The starting design is a 78-residue minibinder that rests its third and fourth helices on a mostly helical patch of the target, an SprT-like domain-containing protein from Actinomycetes. Nothing is measured in the lab: a prediction model supplies the structures, and its rating of the interface decides each outcome.

Target sequence: MKREEARVLARSLMDAAGLADWRFRFDHAKRRAGACTHSTRTISLSGPLTDLYDATTIRGVILHEIAHALVGPAHGHDAAWKRAARALGAPDSARLSSSLPAPDAPWVGTCPRCGAKRRLYRAPRRVSSCGMCSRAFDPALILTWEHRGKAASPGRVYERELAALRR

Starting design: MDFEKLRSLAQSEEQRELVDEFEAIVKSGKPYDEKIEEKLYEKYYKARERSDNEEFFVSLGIAMFLYFEEQREKAANQ

This is the structural model for those sequences.
Amino acid sequence: MKREEARVLARSLMDAAGLADWRFRFDHAKRRAGACTHSTRTISLSGPLTDLYDATTIRGVILHEIAHALVGPAHGHDAAWKRAARALGAPDSARLSSSLPAPDAPWVGTCPRCGAKRRLYRAPRRVSSCGMCSRAFDPALILTWEHRGKAASPGRVYERELAALRR
Amino acid sequence: MDFEKLRSLAQSEEQRELVDEFEAIVKSGKPYDEKIEEKLYEKYYKARERSDNEEFFVSLGIAMFLYFEEQREKAANQ
């Protein structure tokens, strides 16, 4: 979702929720999609994750944080929070929080020798080898990729490079 | 409370009927009843799934939440 669109959406939802005196901002978090900071009356979104997620997902994150603002700092994901989240029209809002993409990047490359992992938010664009086993590129150490825990091809450009390197 | 504001945000007969039903519950003065709350939220969710009127549903949902939380607390304190 474009950040300016997400800002407009967040302001609209916060105003509708009676949070006109609350601030909205982006931060640089790479693993946490949103936050509610009661001490500064601030709702924030991850800039990087906002760039990756669709509007439906970002709306759910905003409503999740609004529910925290409504119930106050003494509440976690308790019954009061769940009722607020439900009233905002976010079914299973605790599940929405747990069903967001994992804190780790969805692409995981694994070294065939040492098992070291490299994590990316987007599919790798170039073939790479394990930096833990060798500082220099080594075809025997080319990473194998999964997407969300399942074997996946990074795409045609990657596969062409891989084929060329095996010649 | 702000039932007229809630009606002003409504864009369909279904949305206006939700406000009327909520207003009737609030004005009835009846003790808290979990089944009444559940029925109203079921209608709310069904209507929300069919609409993109987020301002109305967020506003109505907050009003319903605040009302039923107050009623639940009263019932607990007797």
């Amino acid at each position: 979702m474009k950040r300016e669109e997400a800002r407009v959406l967040a302001r609209s939802l916060m105003d509708a929720a009676g949070l006109a005196d609350w601030r909205f901002r982006f931060d640089h978090a790479k693993r946490r999609a949103g936050a509610c900071t009661h001490s500064t009356r601030t709702i924030s979104l991850s800039g990087p994750l906002t760039d990756l997620y669709d509007a439906t997902t970002i709306r759910g994150v905003i409503l999740h944080e609004i529910a925290h603002a409504l119930v106050g700092p003494a509440h976690g994901h308790d019954a009061a929070w769940k009722r607020a989240a439900r009233a905002l029209g976010a079914p299973d809002s605790a599940r929405l929080s747990s069903s967001l993409p994992a804190p780790d990047a969805p692409w995981v490359g694994t070294c065939p020798r040492c098992g070291a992992k490299r994590r990316l938010y987007r599919a790798p664009r170039r073939v790479s080898s394990c930096g833990m086993c060798s500082r220099a590129f080594d075809p025997a150490l080319i990473l194998t990729w999964e997407h969300r825990g399942k074997a996946a091809s990074p795409g045609r450009v990657y596969e062409r490079e891989l084929a060329a390197l095996r010649r | 409370m702000d039932f007229e504001k809630l009606r002003s945000l409504a864009q369909s007969e279904e949305q206006r009927e939700l406000v009327d039903e909520f207003e009737a519950i609030v004005k009835s003065g009846k003790p808290y009843d979990e089944k009444i709350e559940e029925k109203l939220y079921e209608k709310y969710y069904k209507a929300r799934e069919r609409s993109d009127n987020e301002e109305f549903f967020v506003s109505l949902g907050i009003a319903m939440f605040l009302y039923f939380e107050e009623q639940r607390e009263k019932a607990a304190n007797q």

On binder helix 3, Y41 and Y44 lie against target A87, while Y44, Y45 and R48 hydrogen-bond to the target backbone at A87, R86 and L88, respectively. On helix 4, V58 covers target A16 and A17, I62 meets target A17, L70 and L88, and F65 leans on target R83 and A84. Binder E69 forms a salt bridge with R83, which also has the like-charged binder R72 beside it. Each trial changes the best binder so far, called the parent, and is judged against it.

Trial 1 makes the change I62E, and the variant ranks worse. The isoleucine sits among the nonpolar target residues A17, L70 and L88, whereas with glutamate the binder cannot be placed reliably. A likely reason is the cost of burying a charge among side chains that cannot pair with it.

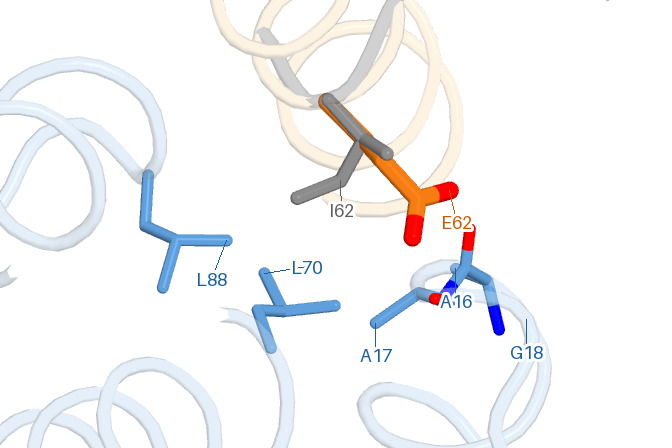
I62E laid onto the parent's pose, with the old side chain in gray, the new one in orange, and target A16, A17, G18, L70 and L88 in blue. In every panel, a dashed line is a polar contact in that particular model; the text counts only contacts that most of the models share.

In trial 2, E69A is expected to hurt. Alanine cannot keep the salt bridge to target R83, and no dependable binding arrangement emerges. This suggests that the starting interface, at least, leans on that charge pair.

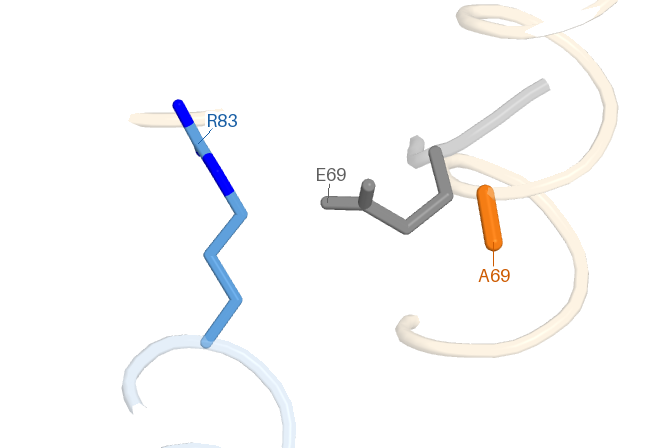
E69A beside target R83.

Trial 3 combines Y45L with E69F and gives a poorer predicted binder. It replaces both the tyrosine that hydrogen-bonds to the backbone of target R86 and the glutamate that pairs with target R83. The modelled complex is too uncertain to show where the new nonpolar side chains go, and the loss cannot be assigned to either alone.

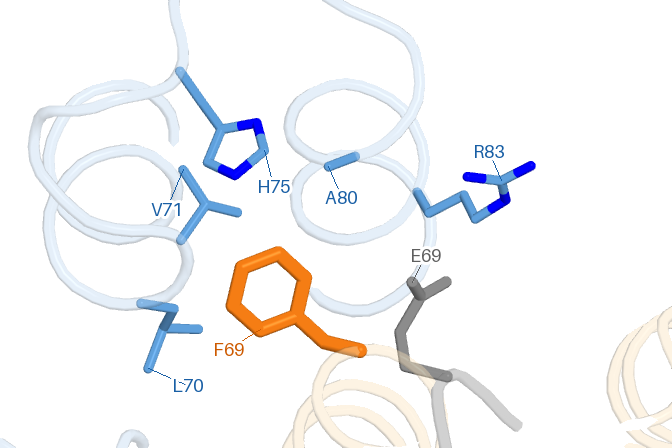
E69F with target L70, V71, H75, A80 and R83.

For F65Q with E69N, in trial 4, the predicted effect is negative. Neutral amides take the place of the ring lying on target R83 and A84 and of the acid paired with R83, leaving the binder without a well-defined position. Lost packing, lost charge or both could be responsible. The starting design remains the parent.

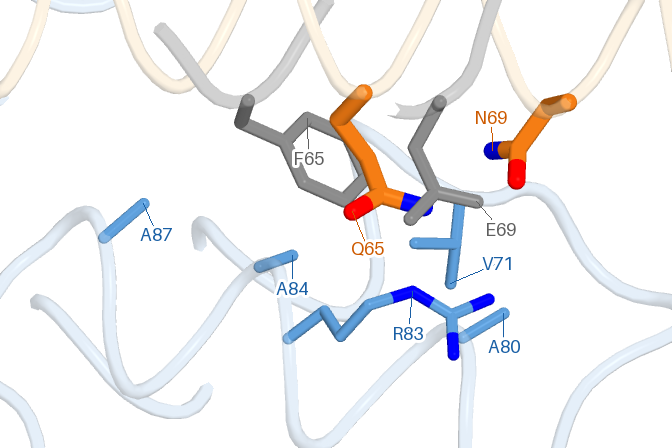
F65Q and E69N with target V71, A80, R83, A84 and A87.

Trial 5 introduces I62S, which ranks far better. Serine keeps the contact with target A17 but no longer reaches L70 or L88. Elsewhere, binder F65 gains target L70 and binder E54 gains target L13. The isoleucine may be too bulky for this spot, with a smaller side chain letting helix 4 settle more snugly along its length. I62S is carried forward.

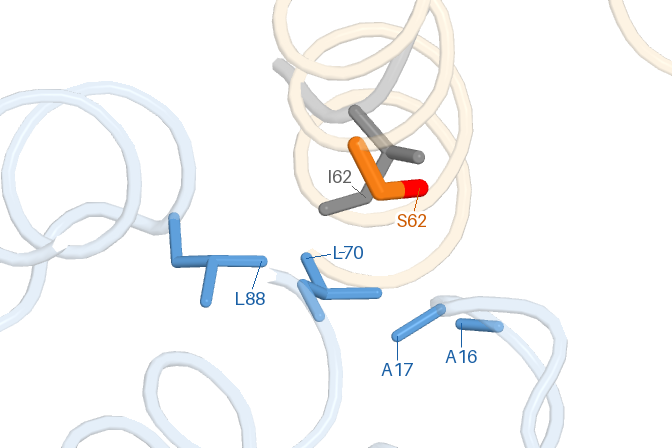
I62S with target A16, A17, L70 and L88.

R48E, in trial 6, is predicted to be damaging. In the parent, the arginine hydrogen-bonds to the backbone of target A87 and L88, at the end of a helix, while the glutamate only grazes target R59. Exposed backbone carbonyls suit a positively charged hydrogen-bond donor, which probably explains why an acid is a poor substitute.

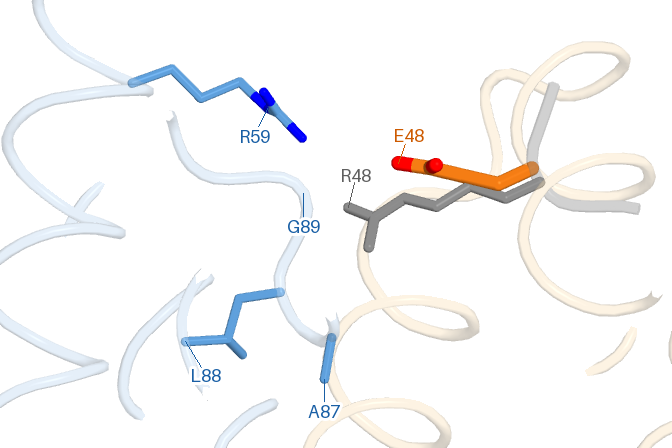
R48E with target R59, A87, L88 and G89.

Trial 7 tests R72W, and the ranking is about the same. The arginine lies against target R83 despite their like charges, and the tryptophan rests on target R135 instead. Removing the apparent repulsion brings no clear net benefit, so the parent keeps R72.

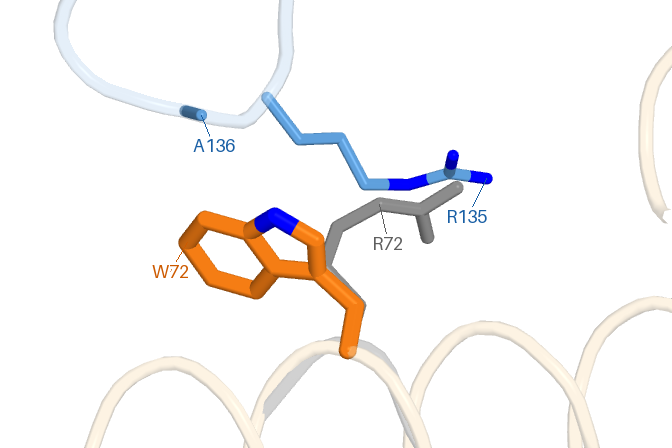
R72W with target R135 and A136, the parent laid onto the new pose.

Trial 8 pairs S62E with R72S and yields a much poorer predicted binder. The binder adopts a different pose: position 62 leaves target A17 and only brushes L52 and Y121, while position 72 leaves target R83 for a faint contact with K30. The changes are not separated here, but trial 1 and the tolerance of R72W make the glutamate the likelier cause.

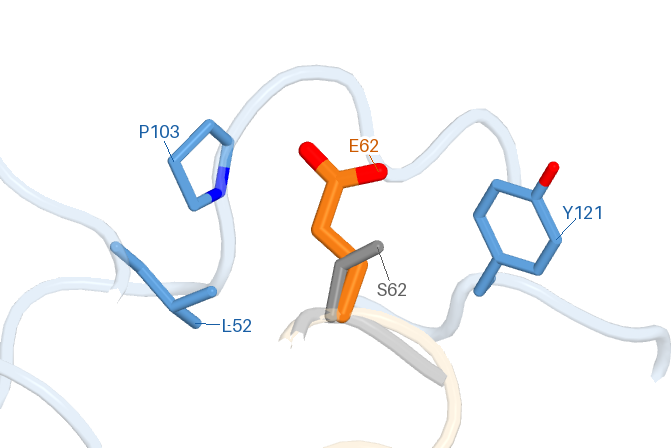
S62E with target L52, P103 and Y121, the parent laid onto the new pose.

In trial 9, E54N and R72D together are predicted to be tolerated, with no clear gain. Binder E54 lies on target L13 and forms a salt bridge with target R59, whereas asparagine hardly reaches R59. At position 72, aspartate trades the like-charge contact with target R83 for a salt bridge to target R135. A loss and a gain may cancel, or both positions may matter little. Neither change is kept.

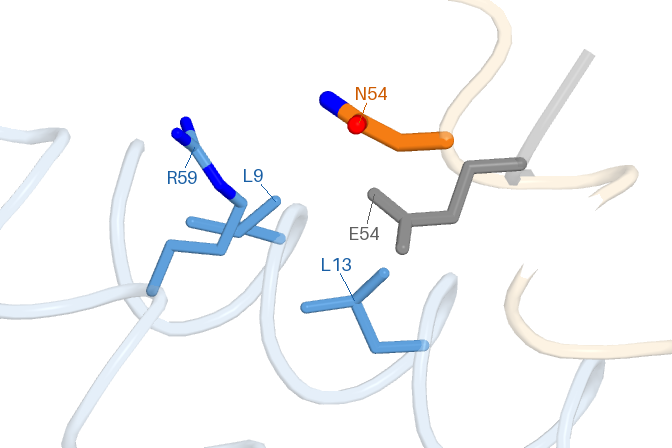
E54N with target L9, L13 and R59.

Trial 10, E69D, ranks worse. The charge is the same, but the side chain is one methylene shorter, and the salt bridge to target R83 dwindles to a marginal contact. An acid at this position seems to need the reach of glutamate to be useful.

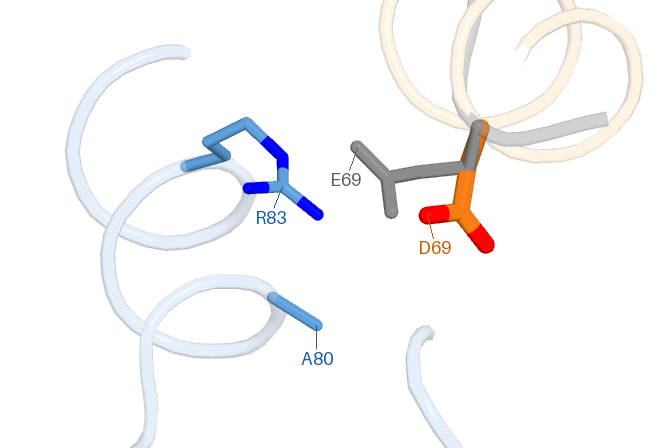
E69D with target A80 and R83.

The change in trial 11 is E55I, and it is expected to help. The glutamate scarcely meets target A16, while isoleucine sits against both S12 and A16. These small residues leave an open stretch of helix surface, which a branched nonpolar side chain plausibly covers better than a charged one that prefers water. E55I joins I62S in the parent.

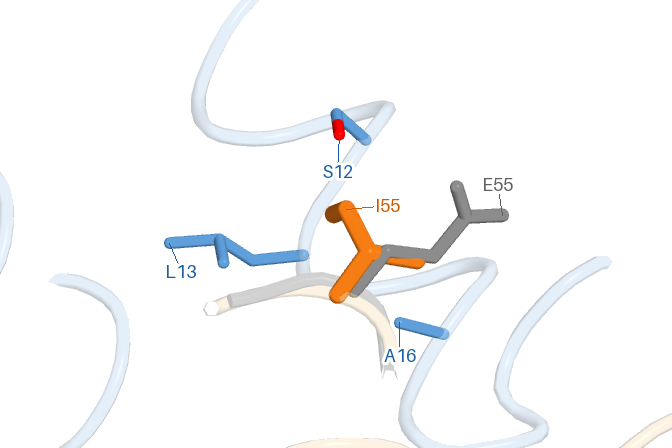
E55I with target S12, L13 and A16.

Trial 12 brings Y44F and E69Y together, producing a better predicted binder. Without its hydroxyl, position 44 loses the hydrogen bond to the backbone of target A87 and keeps only a light contact. Position 69 gives up the salt bridge to target R83, but the tyrosine hydrogen-bonds to target H75 and lies on A80. Binder L66 also comes into contact with target L70. The new contacts may outweigh the lost ones, although neither change is tested alone. Both are carried forward.

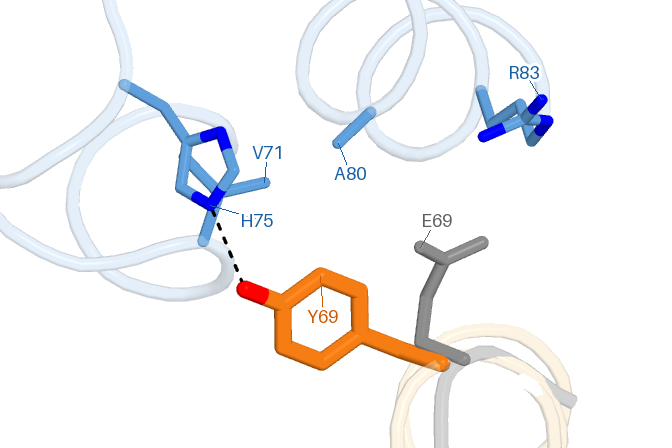
E69Y with target V71, H75, A80 and R83.

With S62A, in trial 13, the predicted effect is neutral. Alanine rests on target A17 just as serine does. The hydroxyl therefore looks dispensable, which supports small size as the reason serine outranks isoleucine here. The parent retains S62.

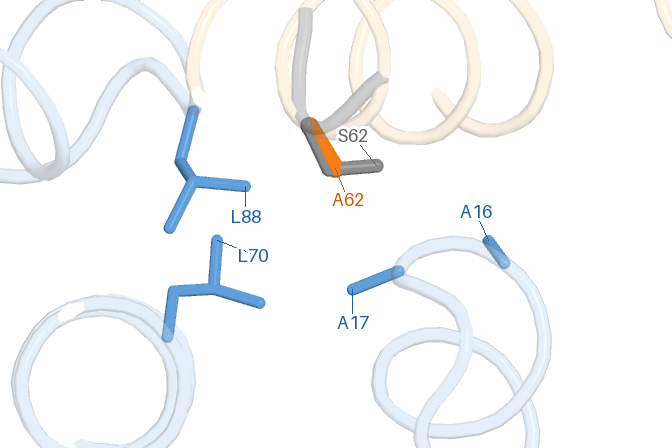
S62A with target A16, A17, L70 and L88.

Trial 14 combines R48E and G61Y, which are predicted to be severely damaging. In the parent, R48 hydrogen-bonds to the backbone of target R86 and A87, and G61 just skims A87. The variant has no trustworthy placement. R48E already ranks worse alone in trial 6, and a tyrosine in place of glycine could add crowding, but its share of the loss is unknown.

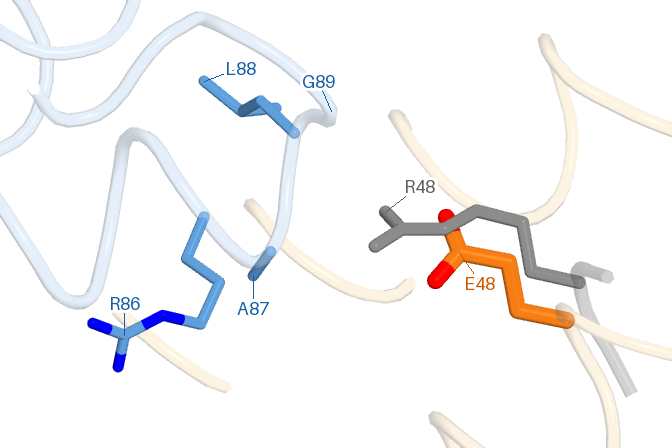
R48E with target R86, A87, L88 and G89.

In trial 15, Y69S ranks about level with the parent and is not adopted. The hydrogen bond to target H75 and the packing against A80 disappear, and serine finds no consistent partner. The contacts do not explain why this costs so little. Perhaps the rest of the interface now holds without position 69, which is a reason for caution in crediting the tyrosine's contacts for trial 12.

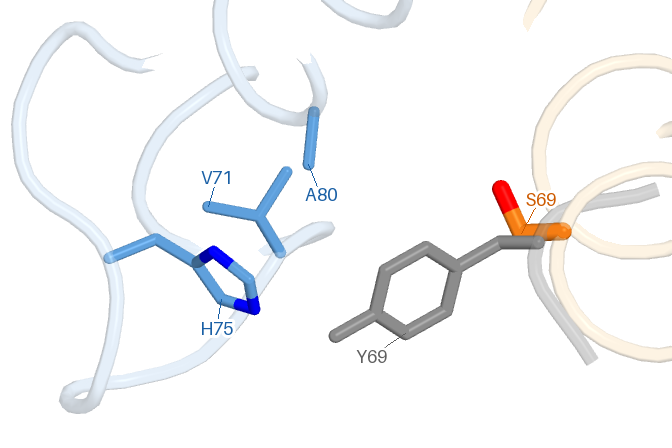
Y69S with target V71, H75 and A80.

The best design overall is the variant from trial 12, which carries Y44F, E55I, I62S and E69Y. It ranks far better than the start, and its interface is predicted with confidence.

Final design: MDFEKLRSLAQSEEQRELVDEFEAIVKSGKPYDEKIEEKLYEKFYKARERSDNEIFFVSLGSAMFLYFYEQREKAANQ

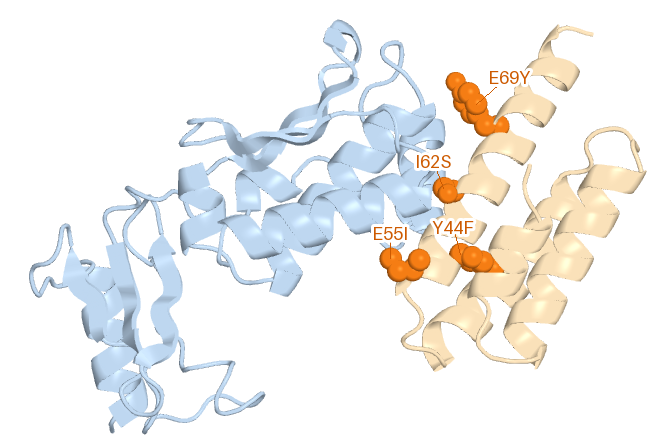
The whole final complex, with the target in pale blue, the binder in pale orange and the side chains that differ from the start as orange spheres.

Against this target, the predictions favor a binder whose helix 4 fits closely over a largely nonpolar surface. The clearest preference is for a small side chain, serine or alanine, at binder position 62, facing target A17. Nonpolar side chains flank it in the best design: I55 on target S12 and A16, V58 on A16 and A17, L66 on L70, and the F65 ring across L70, V71, A80, R83 and A84. Of these, only I55 has its benefit isolated by a trial. Binder S59 adds a hydrogen bond to the backbone of target A16. On helix 3, the predictions favor keeping arginine at 48 to donate hydrogen bonds to the target backbone around A87, with binder Y41 and Y45 packed alongside.

Other positions appear more forgiving. Binder 72 accepts tryptophan, or aspartate together with asparagine at 54. Position 69 depends on its background: glutamate outranks alanine and aspartate in the earlier parents, while tyrosine and serine do about equally well in the final one. The predictions argue against glutamate or a bulky side chain such as isoleucine at 62, against glutamate at 48, and against leaving glutamate at 55 where isoleucine can pack. Y45L, F65Q, G61Y, E69F and E69N appear only in pairs that rank worse, so they warrant caution, but their individual effects are unresolved.